User: The target is the rRNA maturation RNase YbeY from Lentisphaerota: MKILLHKSPHAPALRQRRQLLALLRRAQQLLAGENSCERGVLQVVLLGRQEMAALNGLHLQHQGATDVITYDFRNGPEPEMFLDEDCVMAEIYLCPEVAAEVSGKYQQSRSRELILYALHGLLHLYGEDDLTLEDRASMRAAEERLLSALAQEFDLDAVAAF

The starting nanobody, numbered sequentially, is: QVQLVESGGGLVQAGGSLRLSCAASGSIFSYVTIGWYRQAPGKQRELVAAINISDSTKYADSVKGRFTLSRDNAKNTVYLQMNSLKPEDTAVYYCNVVPAGGYWGQGTQVTVSS

A model of the two together, with the target as the first chain:
Amino acid sequence: MKILLHKSPHAPALRQRRQLLALLRRAQQLLAGENSCERGVLQVVLLGRQEMAALNGLHLQHQGATDVITYDFRNGPEPEMFLDEDCVMAEIYLCPEVAAEVSGKYQQSRSRELILYALHGLLHLYGEDDLTLEDRASMRAAEERLLSALAQEFDLDAVAAF
Amino acid sequence: QVQLVESGGGLVQAGGSLRLSCAASGSIFSYVTIGWYRQAPGKQRELVAAINISDSTKYADSVKGRFTLSRDNAKNTVYLQMNSLKPEDTAVYYCNVVPAGGYWGQGTQVTVSS
Repeated sequence: MKILLHKSPHAPALRQRRQLLALLRRAQQLLAGENSCERGVLQVVLLGRQEMAALNGLHLQHQGATDVITYDFRNGPEPEMFLDEDCVMAEIYLCPEVAAEVSGKYQQSRSRELILYALHGLLHLYGEDDLTLEDRASMRAAEERLLSALAQEFDLDAVAAF
Repeated sequence: QVQLVESGGGLVQAGGSLRLSCAASGSIFSYVTIGWYRQAPGKQRELVAAINISDSTKYADSVKGRFTLSRDNAKNTVYLQMNSLKPEDTAVYYCNVVPAGGYWGQGTQVTVSS
């Protein structure tokens, strides 16, 4: 799967953009195993607070910015337009300013918080959900396993720093 | 607020061409997938073409080979070039993000006469 990272000029600059991209590629490898599809595409987009609020209002009819928005085109309108041999075609939108706000509240690094948002979106693409209490517990367990594996290879407090 | 405004529709004979424009306001335009939808009278709105952040395009089978999307990020505009138009292409054409939000513009009428 090709992973592309984009940043709006209204989002803060990442200090280690290449490291974040390497972390996301590693996370995808850990989740896909033998099921990796080279023709899949994941677009990861960093948005400013106002841009995230605008996107959230367009799609979900919600107010304000949120932490992560994930679109899986395999489940969208006209899925046959976007399917290419069962490959992932998806977009993950992240708001670094929300990560900074939330991490400060819970006394965690903003880098680790932003990684968690990206991993949450990625886990949705690989079959995790958070609609029920059981789904949320499964998602949390998958997040913890994935963060622990990635922490062996990456500095989670630095990789997505801004 | 993002606003998407459609233009470029009109009356054309079968086999003719039209170019539709989708002008966007707001900074997120370059960072989302934009699609063209159409709705004929009495039918459901359908997605016919989409262009993603990397300018990769996808088309419904009914328009593949005849319609071409492009994006000009400097002008915040997406273009739909429609060639070899058929009477069954007659519809109101809308642009929106993909998946579609809850807000739709007025659309632009395309009428293809036989």

Expert: Every structure and effect discussed here is a computed prediction, with no binding measurements behind it.

User: The first round pairs I28L with N52S. In CDR1, I28 rests against target E51 and L55; in CDR2, N52 only brushes target Q43 and E91. What happens?

Expert: The pair is predicted to be neutral, so the start remains the working design. L28 additionally reaches target L47 and A54, while S52 only grazes Q43. The wider contact brings no evident gain in this combination.

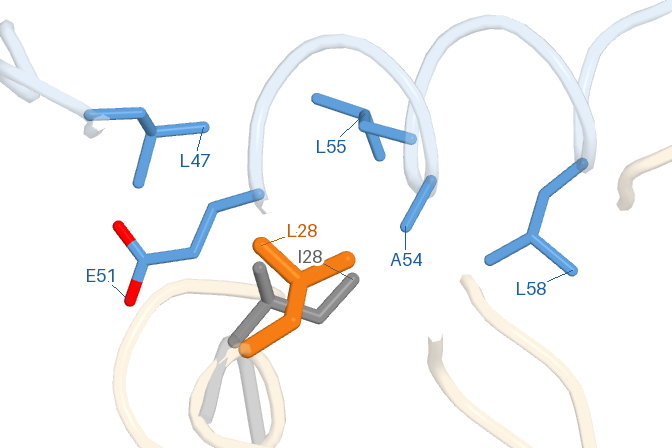
I28L beside target L47, E51, A54, L55 and L58, with the old side chain gray, the new one orange and target residues blue. In every panel, a dashed line is a polar contact in that particular model; the discussion ignores those that don't recur across predictions.

User: What about T33Y with S54T? T33 in CDR1 hydrogen-bonds to target E91, and S54 in CDR2 to target Q43.

Expert: This is a far poorer predicted binder. Y33 lies against target F73, F82 and V88, but both hydrogen bonds disappear, and binder A50 and K58 lose target F82. The ring's contacts apparently cannot repay those losses.

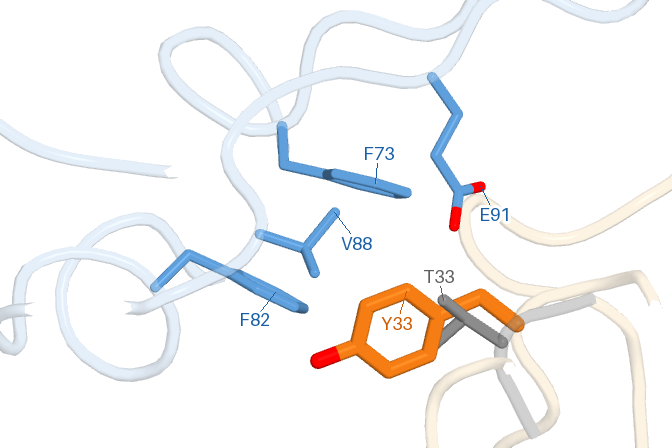
T33Y with target F73, F82, V88 and E91.

User: Next come Y31E, P99G and G102D. Y31 covers target S8, P9, V45 and L47, with a backbone hydrogen bond to Y93. In CDR3, P99 touches target Y71, and the backbones of P99 and G102 bond to target H59 and L58, respectively.

Expert: Together they are predicted to be beneficial and enter the working design. E31 hydrogen-bonds to target H6, though it sits near the like-charged E51. G99 makes little contact, but D102 meets target H59 and L60 and bonds to L60's backbone. Binder A100 settles against target L58, and Y103 against L58 and L60. These gains plausibly outweigh losses that include the bond from binder S54 to Q43.

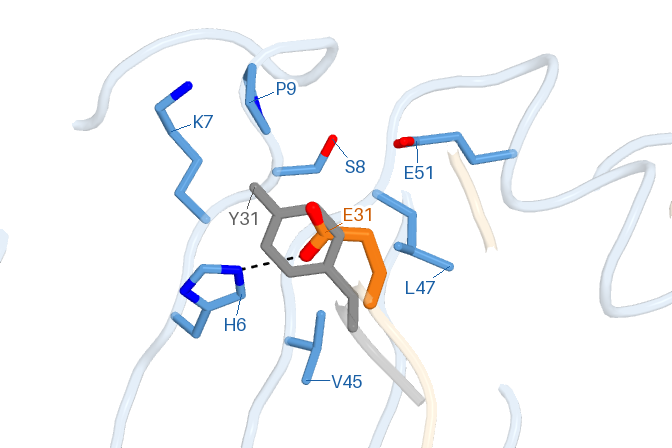
Y31E among target H6, K7, S8, P9, V45, L47 and E51.

User: How do I28L, E31P and V97A fare? I28 now touches target L47 and E51, E31 bonds to target H6, and V97 in CDR3 contacts target L58.

Expert: They are expected to hurt badly, and no reliable binding arrangement emerges. Proline cannot make glutamate's hydrogen bond and constrains the loop, while alanine offers less nonpolar surface. Either could contribute.

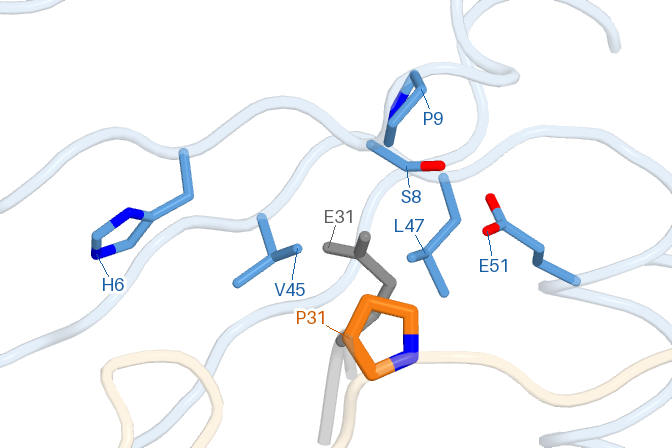
E31P with target H6, S8, P9, V45, L47 and E51.

User: Suppose I28L comes with I53L instead. I28 touches target L47 and E51, and I53 in CDR2 lies against target H6 and Q43.

Expert: That gives a better predicted binder, and both mutations are kept. L28 adds target A54 and L55, while L53 retains the same partners. Binder V2 also gains target A54, and S27 sits more snugly against E51. A closer fit to this helix may be responsible, but I28L was part of a neutral pair earlier and cannot take sole credit.

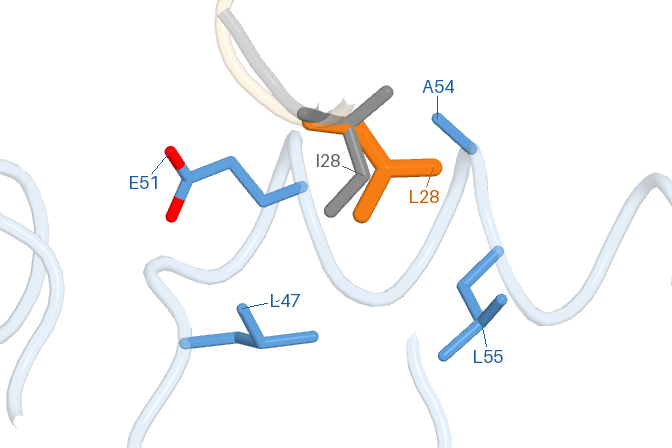
I28L against target L47, E51, A54 and L55.

User: And S27N with V32I, both in CDR1? S27 hydrogen-bonds to target E51, and V32 leans on target Y93.

Expert: The pair is predicted to be deleterious. I32 adds target L55, but N27 loses the bond to E51, and binder A100 and Y103 slip off target L58. Serine's short hydroxyl may suit that spot better than a longer amide.

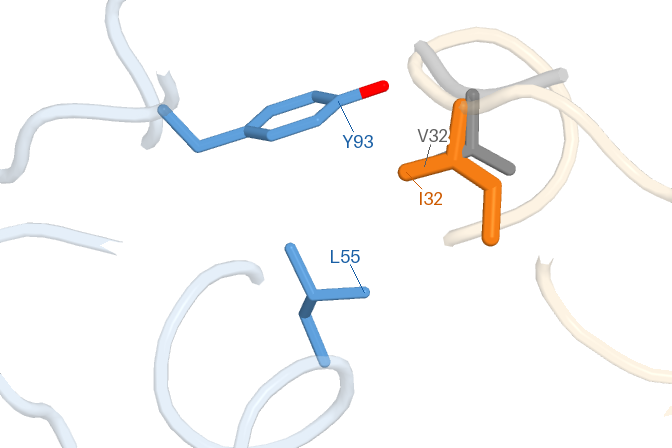
V32I with target L55 and Y93.

User: Now take S27R, L28E and L53R. S27 bonds to target E51, L28 spans target L47, E51, A54 and L55, and L53 meets target H6 and Q43.

Expert: A much poorer predicted binder results, with no dependable placement on the target. Glutamate at 28 would bring charge into a largely nonpolar patch beside acidic E51, and the arginines may be too bulky. Their separate effects are unknown.

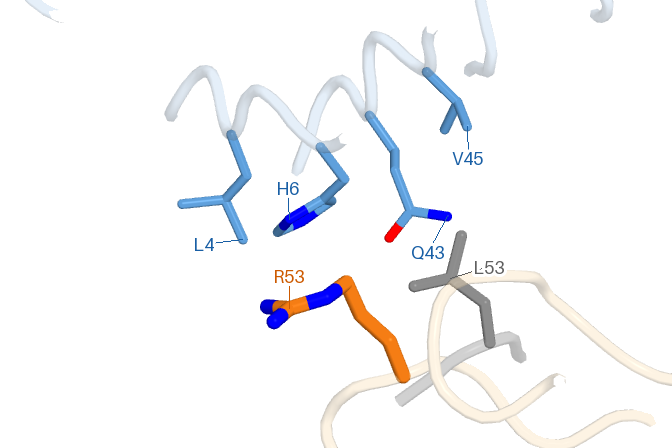
L53R near target L4, H6, Q43 and V45.

User: What of S27N, A50V and D102S? S27 bonds to target E51, A50 in CDR2 skims target M81, and D102 bonds to the backbone of target L60.

Expert: These are expected to hurt. V50 makes fuller contact with M81, and S102 still touches target H59 and L60, but the hydrogen bonds at 27 and 102 are gone. Their loss probably outweighs the added nonpolar contact.

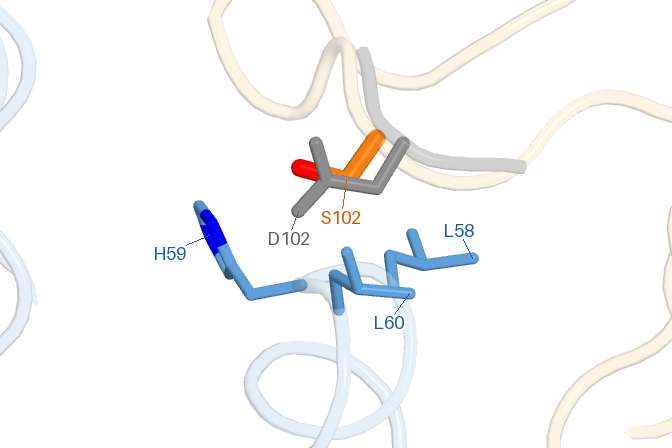
D102S beside target L58, H59 and L60.

User: E31Y and D102G restore two starting residues. E31 currently bonds to target H6 and, through its backbone, Y93; D102 holds target H59 and L60. What follows?

Expert: The reversal is predicted to be strongly deleterious. Y31 regains target P9 and V45 but loses H6. G102 makes backbone bonds to target L58 and Q61, while binder Y103 loses L60. This suggests that at least one of the two acidic residues matters, without showing which.

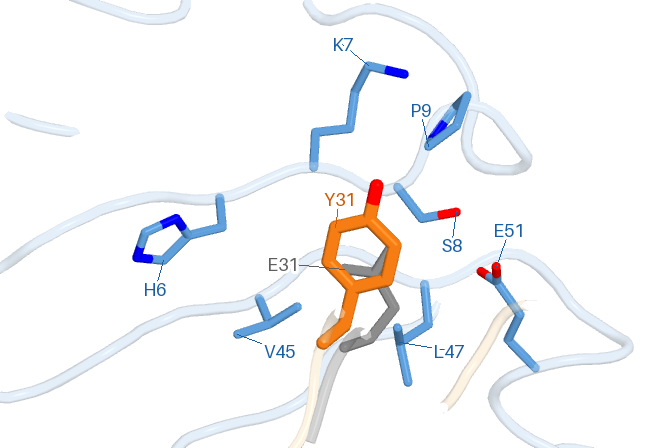
E31Y among target H6, K7, S8, P9, V45, L47 and E51.

User: Consider L53D and V97K. L53 lies against target H6 and Q43, and V97 against target L58.

Expert: They make a far poorer predicted binder, which docks differently. K97 now forms a salt bridge with target E91, bonds to Q43 and touches V88, while D53 only grazes target D86. Charging two nonpolar contact residues probably undermines the earlier fit, despite the new ion pair.

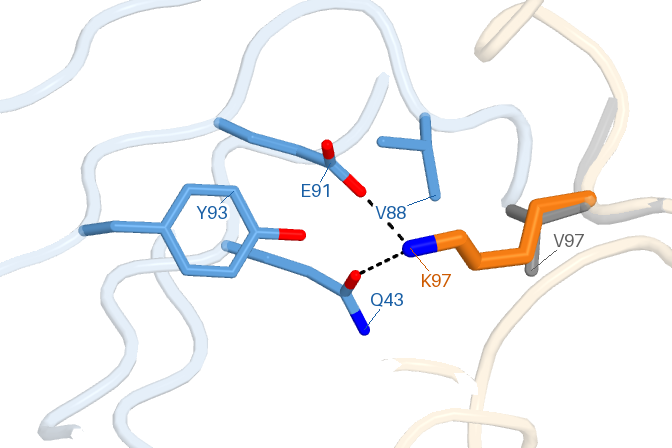
V97K with target Q43, V88, E91 and Y93, the old binder overlaid on the new pose.

User: How about A50W and Y103W? A50 has only a glancing contact with target M81, while Y103 in CDR3 covers target L58 and L60.

Expert: The predicted effect is neutral, and the working design stays as it is. W50 contacts target M81, F82 and C87 and bonds to M81's backbone; W103 keeps both leucines. Large rings seem to be tolerated, though the contacts do not explain the lack of gain.

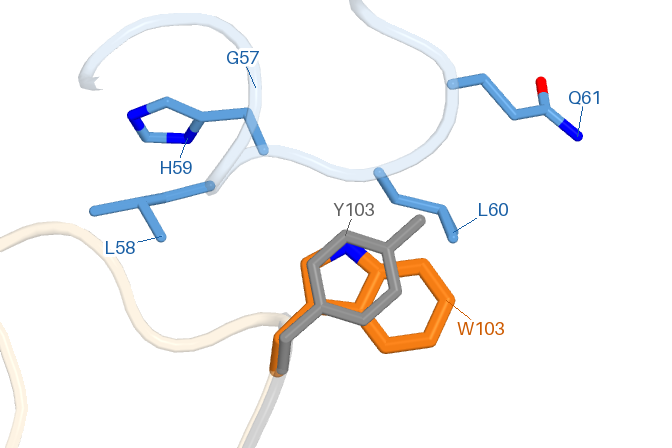
Y103W alongside target G57, L58, H59, L60 and Q61.

User: And E31L with Y103T? E31 bonds to target H6 and touches S8 and L47; Y103 rests on target L58 and L60.

Expert: Expect these to hurt the predicted binding considerably. L31 keeps S8 and L47 but cannot hydrogen-bond to H6. T103 bonds to the backbone of L58 yet no longer covers either leucine. Losing a polar anchor and an aromatic surface together is the likely cost.

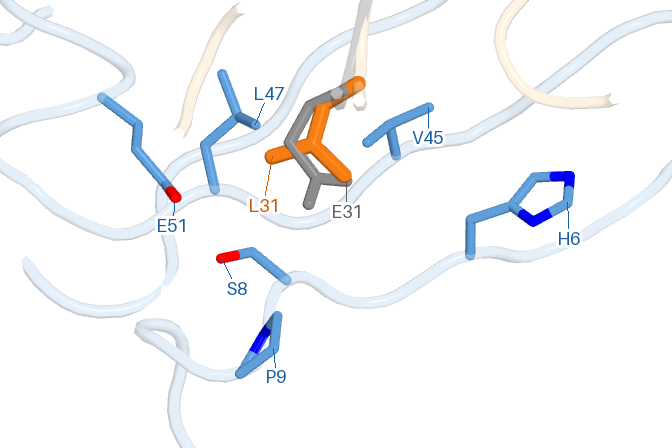
E31L with target H6, S8, P9, V45, L47 and E51.

User: This round has D55G and K58Q, both in CDR2. D55 has no consistent target contact; K58 forms a salt bridge with target D84 and touches C87.

Expert: The combination is expected to help and becomes the working design. Q58 gives up the salt bridge but touches target F82 as well as C87. Binder A50 gains F82, and framework A60 gains target M81. G55 stays off the target, though it could ease the loop's turn. Closer nonpolar contact may be worth more here than an ion pair.

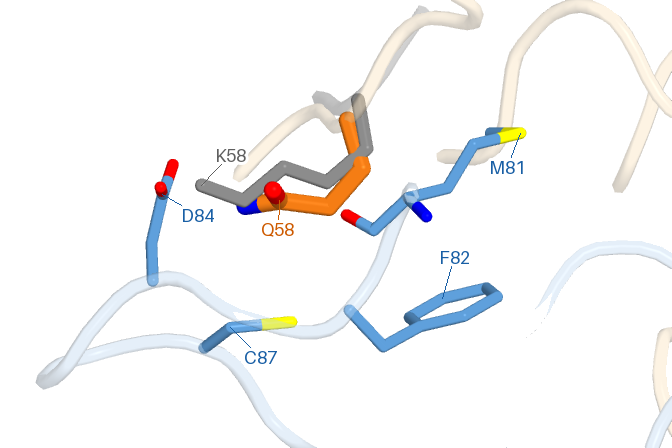
K58Q near target M81, F82, D84 and C87.

User: What if S27N and T33Y are combined? S27 touches target H10 and bonds to E51, while T33 bonds to target E91.

Expert: This is predicted to be severely deleterious. N27 hardly reaches either partner. Y33 contacts target F73, F82, V88 and E91 without the hydrogen bond, and binder A50 and Q58 lose F82. As with the earlier T33Y, the ring may crowd other binder residues away from F82.

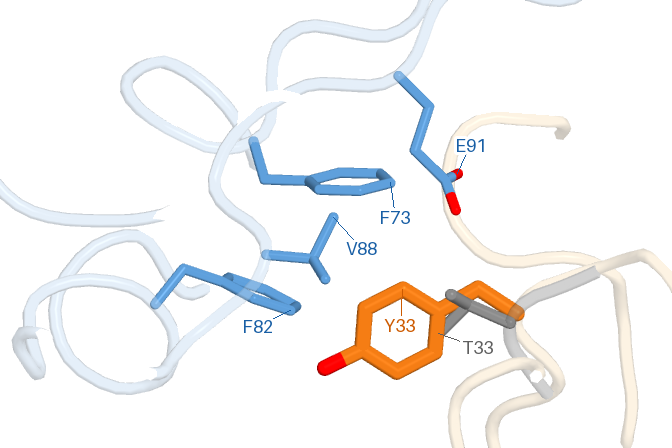
T33Y amid target F73, F82, V88 and E91.

User: What do V32M and N52M do? V32 rests against target Y93, and N52 just brushes target V88.

Expert: They yield a much poorer predicted binder. M32 extends to target L47 and L55, and M52 lies against target F82 and V88. However, binder L28 loses target L47 and E51, and S27 loosens against E51. The longer side chain at 32 may be displacing its CDR1 neighbors.

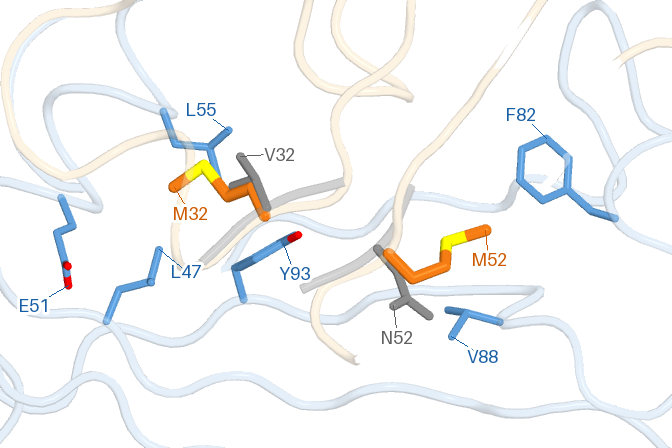
V32M and N52M with target L47, E51, L55, F82, V88 and Y93.

User: Which design is best overall, and what does this target want?

Expert: The best carries I28L, Y31E, I53L, D55G, K58Q, P99G and G102D. It is a far better predicted binder than the start, with a confidently modelled interface.

Its sequence is: QVQLVESGGGLVQAGGSLRLSCAASGSLFSEVTIGWYRQAPGKQRELVAAINLSGSTQYADSVKGRFTLSRDNAKNTVYLQMNSLKPEDTAVYYCNVVGAGDYWGQGTQVTVSS

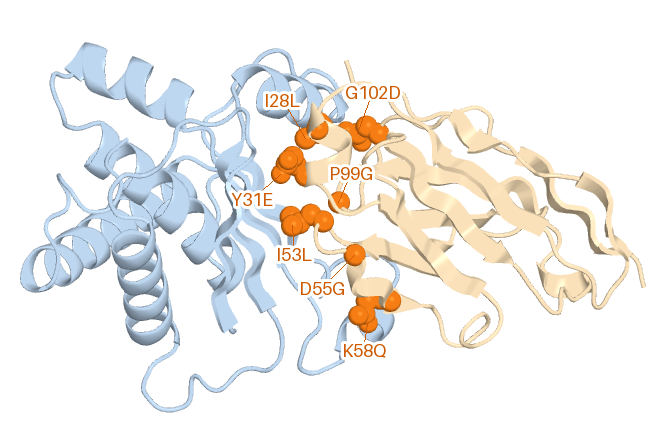
The whole final complex, with the target pale blue, the binder pale orange and side chains that differ from the start as orange spheres.

Expert: Since mutations come in groups, individual preferences remain inferences. The predictions favor small hydroxyl side chains at binder 27 and 33, bonding to target E51 and E91. They also favor acidic residues at 31 and 102, bonding to target H6 and the L60 backbone.

Around those anchors, they favor well-fitted nonpolar contacts: leucine at binder 28 against target L47, A54 and L55, valine at 32 against Y93, and leucine at 53 against H6 and Q43. Target L58 is best served by valine at binder 97 and an aromatic ring at 103, which also covers L60. Near target M81 and F82, the favored design uses framework L47 and A60, with A50 and an uncharged Q58.

The predictions argue against charges at binder 28, 53 and 97, larger residues at 27, 32 and 33, and giving up the anchoring hydrogen bonds for extra contact surface.